Designing a minibinder against a MarR family regulator

How does a small protein grip a surface that is greasy in one place and strongly charged in the next? This site, on a MarR family winged helix-turn-helix transcriptional regulator from Mycobacteriales, sets leucines and isoleucines beside a crowd of arginines. A binder has to cover the hydrocarbon without denying the charged groups water or a partner.

The target sequence is: MADTLLSVALTIRRRHAAALEPLGLTPWHSRALRTIGRSDEPLRLGDLAARLRIAPRSTTEVVDSLQDEGLVRRTPDPADRRATLVELTDAGRDTLDAVAAAQDGISSEIFGRLDHDERVELRRLLDRAIPETQRVPRRRPARS

The starting binder, a minibinder of 83 residues, is: SGDDRRYYRRRFRDLLRDDPDPDGWDIFDYALDLFDDYERRRRRRGDDDDDAFEFLVVAIAVAIISAFVGDKSYFLNFLRNFA

All structures and binding outcomes here are computed rather than measured. Each step mutates the binder and compares it with the parent, the best design so far.

The first step makes Trp25Leu, Val57Arg and Ile65Met, and predicted binding goes down. Trp25 spans target Ile12, His16, Gln103 and Ile106, whereas leucine reaches only Gln103. Arg57 gains a salt bridge to target Asp3, and Met65 touches more leucines. Losing the broad indole ring is a plausible cause, though it is not tested alone. The starting design remains the parent.

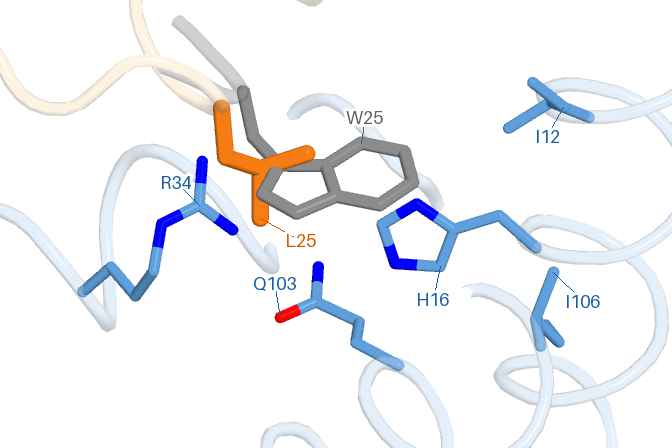
Trp25Leu near target Ile12, His16, Gln103 and Ile106, with the old side chain gray, the new one orange and target residues blue. Each close-up shows one of several predicted models, with close polar atoms joined by dashes; the text counts only contacts that most of the models share.

Next, the Phe68Leu and Val69Leu variant is assessed against the parent, and its predicted binding is better. Phe68 lies against target Ile12, Ile106, Ser107 and Phe111. Leu68 meets Ile110 and Phe111 and makes a backbone hydrogen bond with Ser107. Val69 only grazes target Arg123, but Leu69 reaches Phe111. Together the leucines seem to fit this hydrophobic patch better, and both are kept.

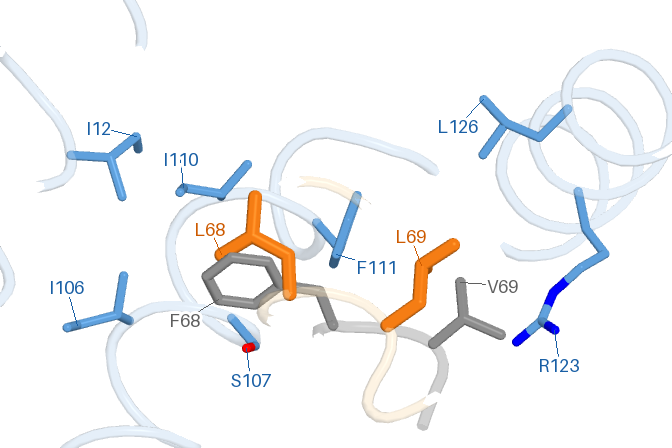
Phe68Leu and Val69Leu with target Ile12, Ile106, Ser107, Ile110 and Phe111.

In simulations of the complex, the Phe35Tyr variant is predicted to bind more favorably than the parent. Either ring rests on target Leu6, and the hydroxyl finds no new target partner, so the contacts do not explain the gain. Tyr35 is carried forward.

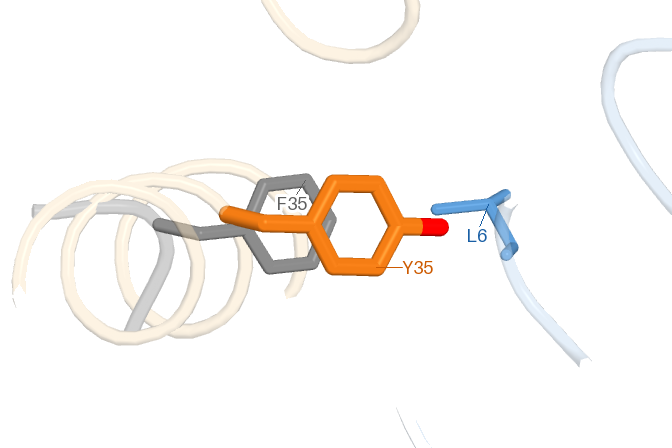
Phe35Tyr beside target Leu6.

With Leu15Tyr, Leu32Tyr and Ile64Ala, predicted binding goes up. Tyr15 lies against target Arg53, as leucine did. Tyr32 keeps target Arg13 and adds Leu10, while Ala64 gives up most of isoleucine's contact with target Ala9 and Ile12. Binder Asp29 now engages target Arg13, His16 and Arg31, although binder Asp23 and Asp36 lose salt bridges. Aromatic rings generally pair well with arginine's flat, charged end, which may help here. All three mutations join the parent.

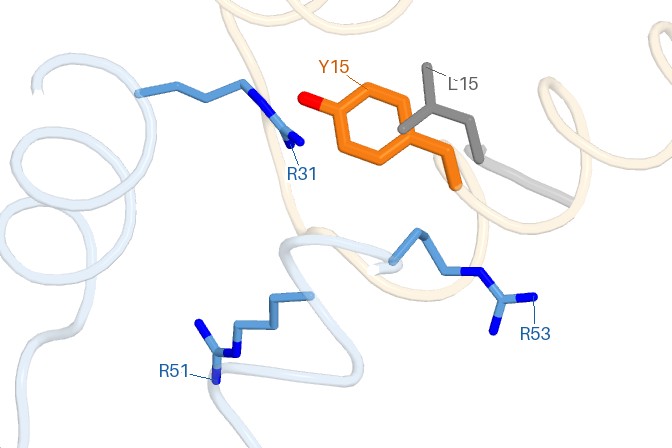
Leu15Tyr with target Arg31, Arg51 and Arg53.

The variant with Tyr35Met and Tyr74Gly is judged worse than the parent in predicted binding. Met35 lets go of target Leu6. Tyr74 hydrogen-bonds to target Arg123 and Asp127 and lies along Leu126 and Ile130, while glycine merely brushes Thr133. Either loss could matter, and glycine also tends to loosen helices. Both tyrosines stay.

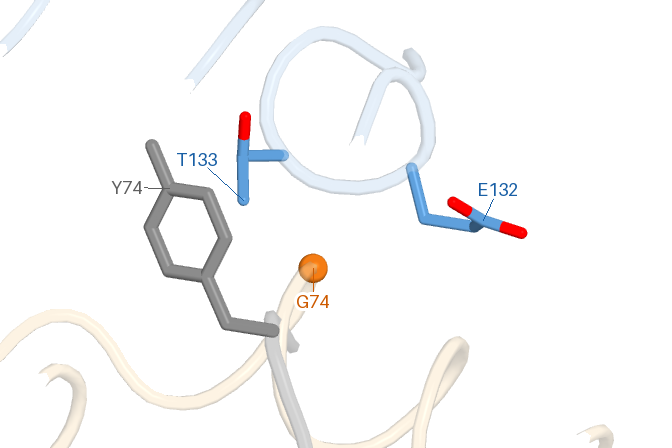
Tyr74Gly, with the old binder laid onto the new pose, near target Glu132 and Thr133.

Modelled with Arg11Asn, Asp14Glu and Tyr30Phe, the binder holds the target about as well as the parent does. Asn11 hydrogen-bonds to target Arg53, which Arg11 scarcely reaches, and Glu14 preserves the salt bridge to it. Phe30 stays on Arg53 but trades target Arg31 for Ile54. These conservative changes seem to balance out, and none is kept.

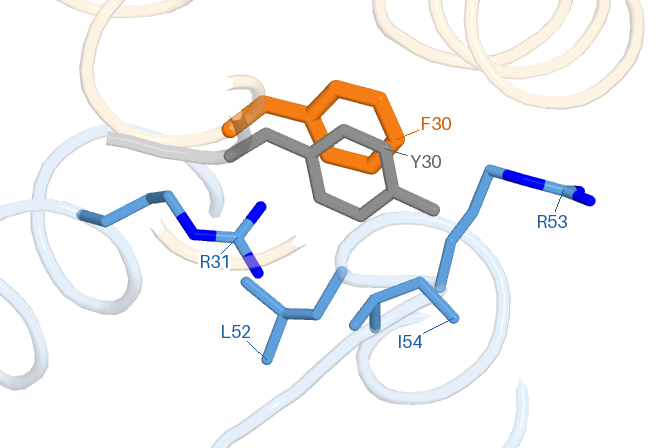
Tyr30Phe with target Arg31, Leu52, Arg53 and Ile54.

When Tyr15Phe, Tyr32Leu and Leu68Ile are made together, predicted binding falls. Phe15 and Ile68 keep the partners of the residues they replace. Leu32 retains target Arg13 but loses Leu10, and binder Asp29 parts from target Arg13 and His16. The visible losses point toward position 32 without proving it responsible. The parent stands.

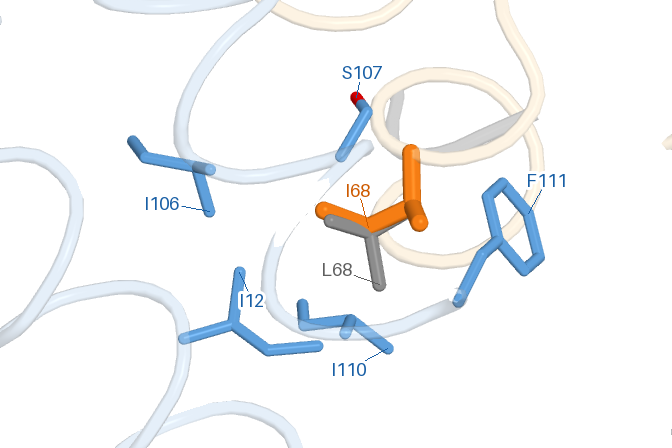
Leu68Ile among target Ile12, Ile106, Ser107, Ile110 and Phe111.

Asp26Gln, Ile65Met and Arg80Asn are then assessed together, and predicted binding is roughly equivalent to the parent's. Gln26 replaces salt bridges to target Arg34 and Arg38 with hydrogen bonds to Thr35, Arg38 and the Arg31 backbone. Met65 still meets target Leu126, and Asn80 still meets Thr133. Neutral hydrogen bonds can apparently stand in for charge at position 26, but the parent is retained.

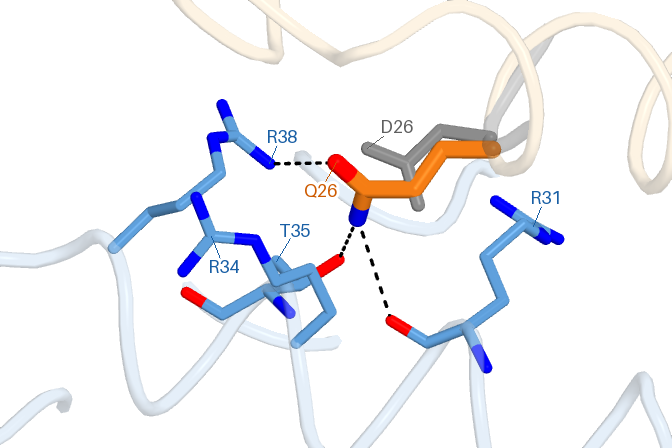
Asp26Gln facing target Arg31, Arg34, Thr35 and Arg38.

In simulation, the Arg17His variant is predicted to bind about as favorably as the parent. Arg17 sits near the positive charge of target Arg53, and histidine makes no lasting contact. Removing that apparent repulsion brings no clear benefit, perhaps because water and nearby acids already screen it. Arg17 stays.

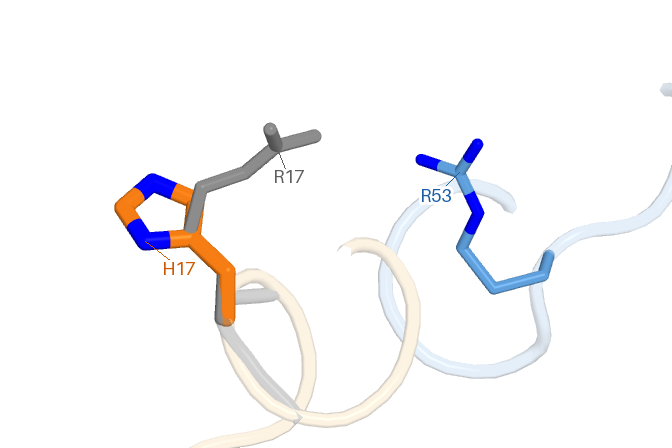
Arg17His near target Arg53.

With Tyr15Arg and Tyr74Trp, predicted binding drops sharply. Arg15 still touches target Arg53 and hydrogen-bonds to the Arg51 backbone, but it brings positive charge close to Arg31. Trp74 covers target Arg123, Leu126 and Asp127, yet loses Ile130 and the hydrogen bonds that tyrosine makes. Repulsion and the missing hydroxyl may both contribute. Neither mutation is kept.

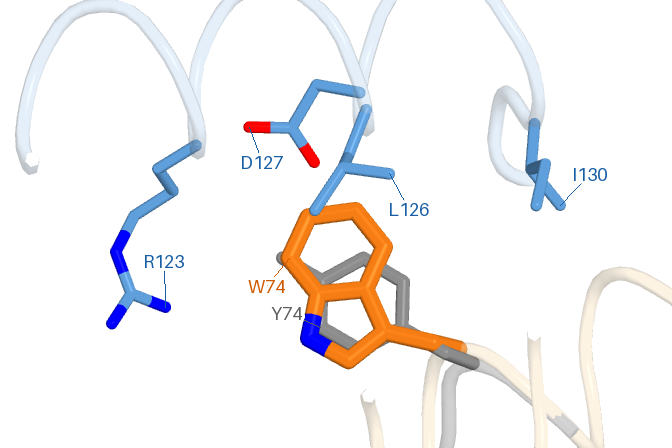
Tyr74Trp with target Arg123, Leu126, Asp127 and Ile130.

The Asp18Tyr and Tyr32Glu variant is compared with the parent, and its predicted binding is worse. Tyr18 touches target Arg53 but cannot keep aspartate's salt bridge. Glu32 forms a salt bridge with target Arg13, while binder Asp29 loses its own, so the new pairing looks more like an exchange than an addition. The parent is unchanged.

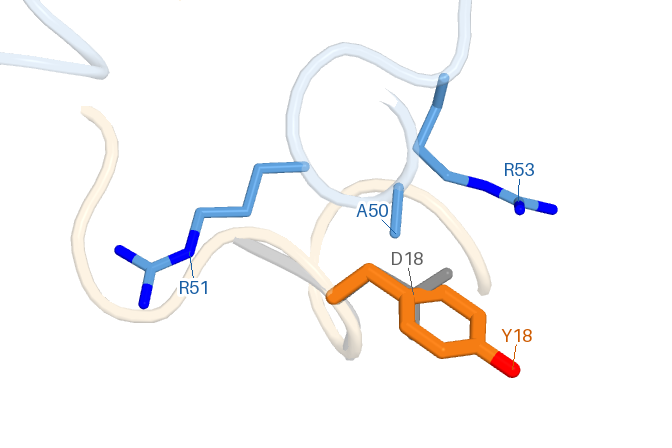
Asp18Tyr beside target Ala50, Arg51 and Arg53.

In the modelled complex, the Asp29Lys variant is expected to bind far less favorably than the parent. Asp29 bridges target Arg13 and Arg34, hydrogen-bonds to His16 and touches Arg31. Lysine gives all this up and rests on target Pro27, and binder Asp14 and Tyr15 also lose interactions with target Arg53. This lone mutation strongly suggests that the basic cluster needs an acid here, and Asp29 stays.

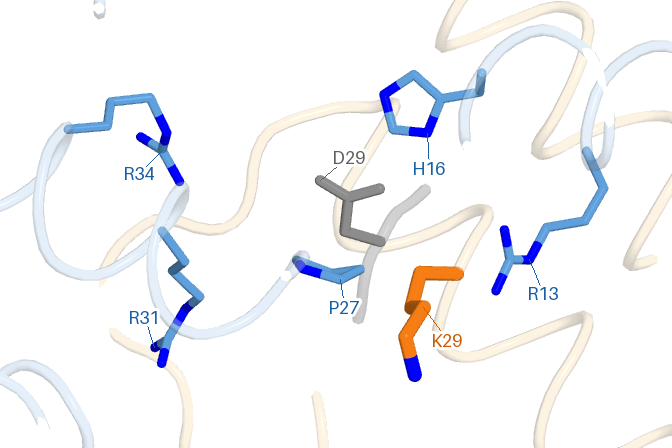
Asp29Lys with target Arg13, His16, Pro27, Arg31 and Arg34.

Pro20Ala, Ala61Val and Leu68Lys together send predicted binding steeply down. Ala20 has only a faint version of proline's contact with target Arg51, and position 61 shifts from target Leu5 to Ala9. Lys68 loses target Ile12, Ile110 and the backbone hydrogen bond with Ser107. Placing a charge in a hydrophobic patch is the likeliest cost, though it is not isolated. The variant is set aside.

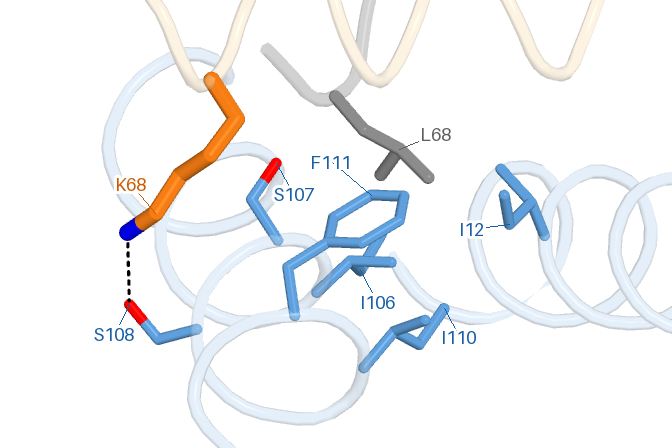
Leu68Lys among target Ile12, Ile106, Ser107, Ile110 and Phe111.

The variant carrying Pro22Ala, Val58Leu and Ile60Phe is judged better than the parent in predicted binding. Position 22 remains at the fringe of target Arg38, and Leu58 just reaches target Leu5. Where Ile60 meets only target Ala9, Phe60 spreads across Leu6, Ala9 and Leu10. Binder Tyr15 also gains a hydrogen bond to target Arg31. Wider hydrophobic coverage is a reasonable explanation, but the credit belongs to the set, which becomes the parent.

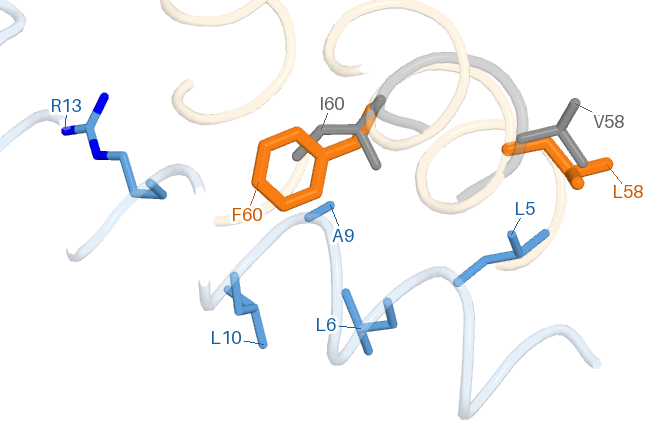
Ile60Phe and Val58Leu with target Leu5, Leu6, Ala9 and Leu10.

Simulated with Tyr32Glu and Val57Leu, the design is predicted to bind less favorably than the parent. Leu57 touches target Leu6 just as valine does, although binder Tyr35 loses that contact. Glu32 again pairs with target Arg13 while binder Asp29 lets go, as though the two acids compete. Neither mutation is carried forward.

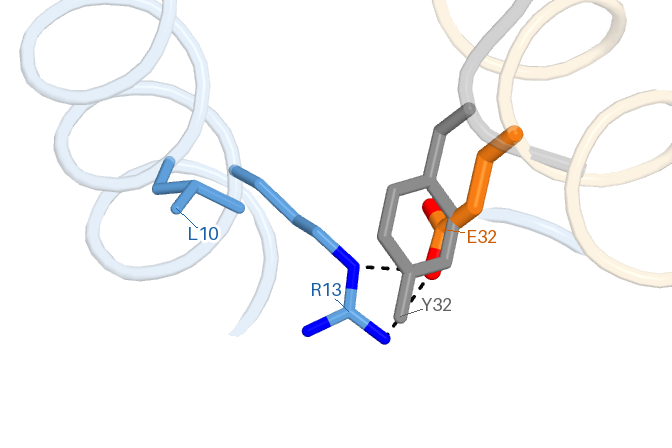
Tyr32Glu beside target Leu10 and Arg13.

With Asp3Ala, Phe53Tyr and Glu54Leu, predicted binding stays about where it is. None of the old side chains holds the target in this parent. Ala3 remains out of contact, while Tyr53 and Leu54 only skim target Leu6 and Ala2, respectively. These positions seem too peripheral to matter much, and the parent is retained.

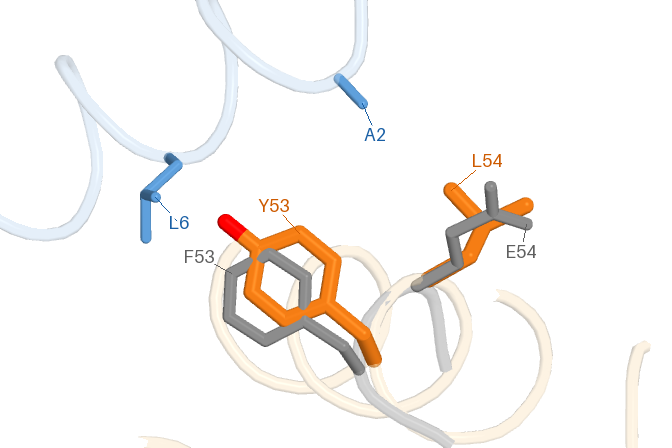
Phe53Tyr and Glu54Leu near target Ala2 and Leu6.

Tyr32Leu is assessed alone against the parent, and its predicted binding is far worse. Leucine still touches target Arg13, but the salt bridge from binder Asp29 to that arginine disappears, as it does in every replacement of Tyr32. The ring may hold Arg13 where the aspartate can reach it. Tyr32 stays.

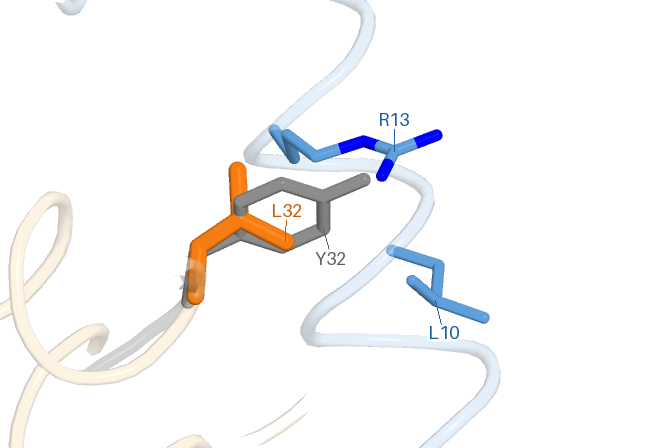
Tyr32Leu beside target Leu10 and Arg13.

The best design overall therefore carries Leu15Tyr, Pro22Ala, Leu32Tyr, Phe35Tyr, Val58Leu, Ile60Phe, Ile64Ala, Phe68Leu and Val69Leu. It is predicted to bind far better than the starting design, with a confidently modelled interface.

Its sequence is: SGDDRRYYRRRFRDYLRDDPDADGWDIFDYAYDLYDDYERRRRRRGDDDDDAFEFLVLAFAVAAISALLGDKSYFLNFLRNFA

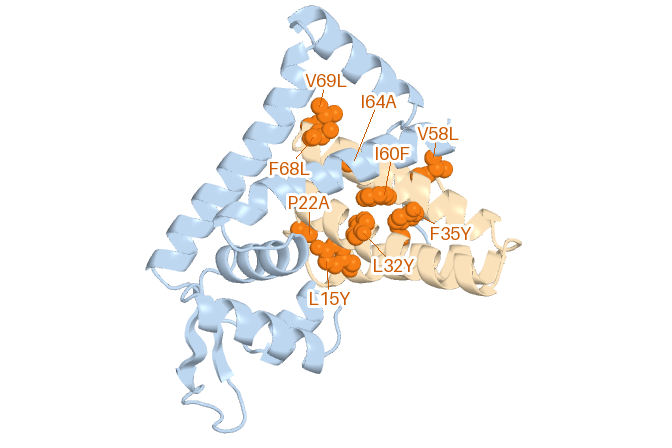
The whole final complex, with the target pale blue, the binder pale orange and side chains that differ from the start as orange spheres.

On the charged side of this target, the predictions favor acids supported by aromatic rings. The firmest evidence is for binder Asp29, facing target Arg13, His16 and Arg34, and binder Tyr32, lying against Arg13. Binder Asp14, Asp18 and Tyr15 surround target Arg53, and position 26 seems to accept either an acid or an amide.

On the hydrophobic side, they favor tyrosine at binder position 35, against target Leu6. With less certainty, since these residues change only in groups, they favor Trp25 across target Ile12 and Ile106, Phe60 over target Leu6, Ala9 and Leu10, and leucines at 68 and 69 against target Phe111. Binder Tyr74 supplies both a ring and hydrogen bonds to target Arg123 and Asp127.

The changes to avoid, by these predictions, are positive charge at binder position 29 and probably at 15 and 68, leucine or glutamate in place of Tyr32, and probably any loss of Trp25 or Tyr74. A new salt bridge deserves caution when it merely takes an arginine from its existing partner.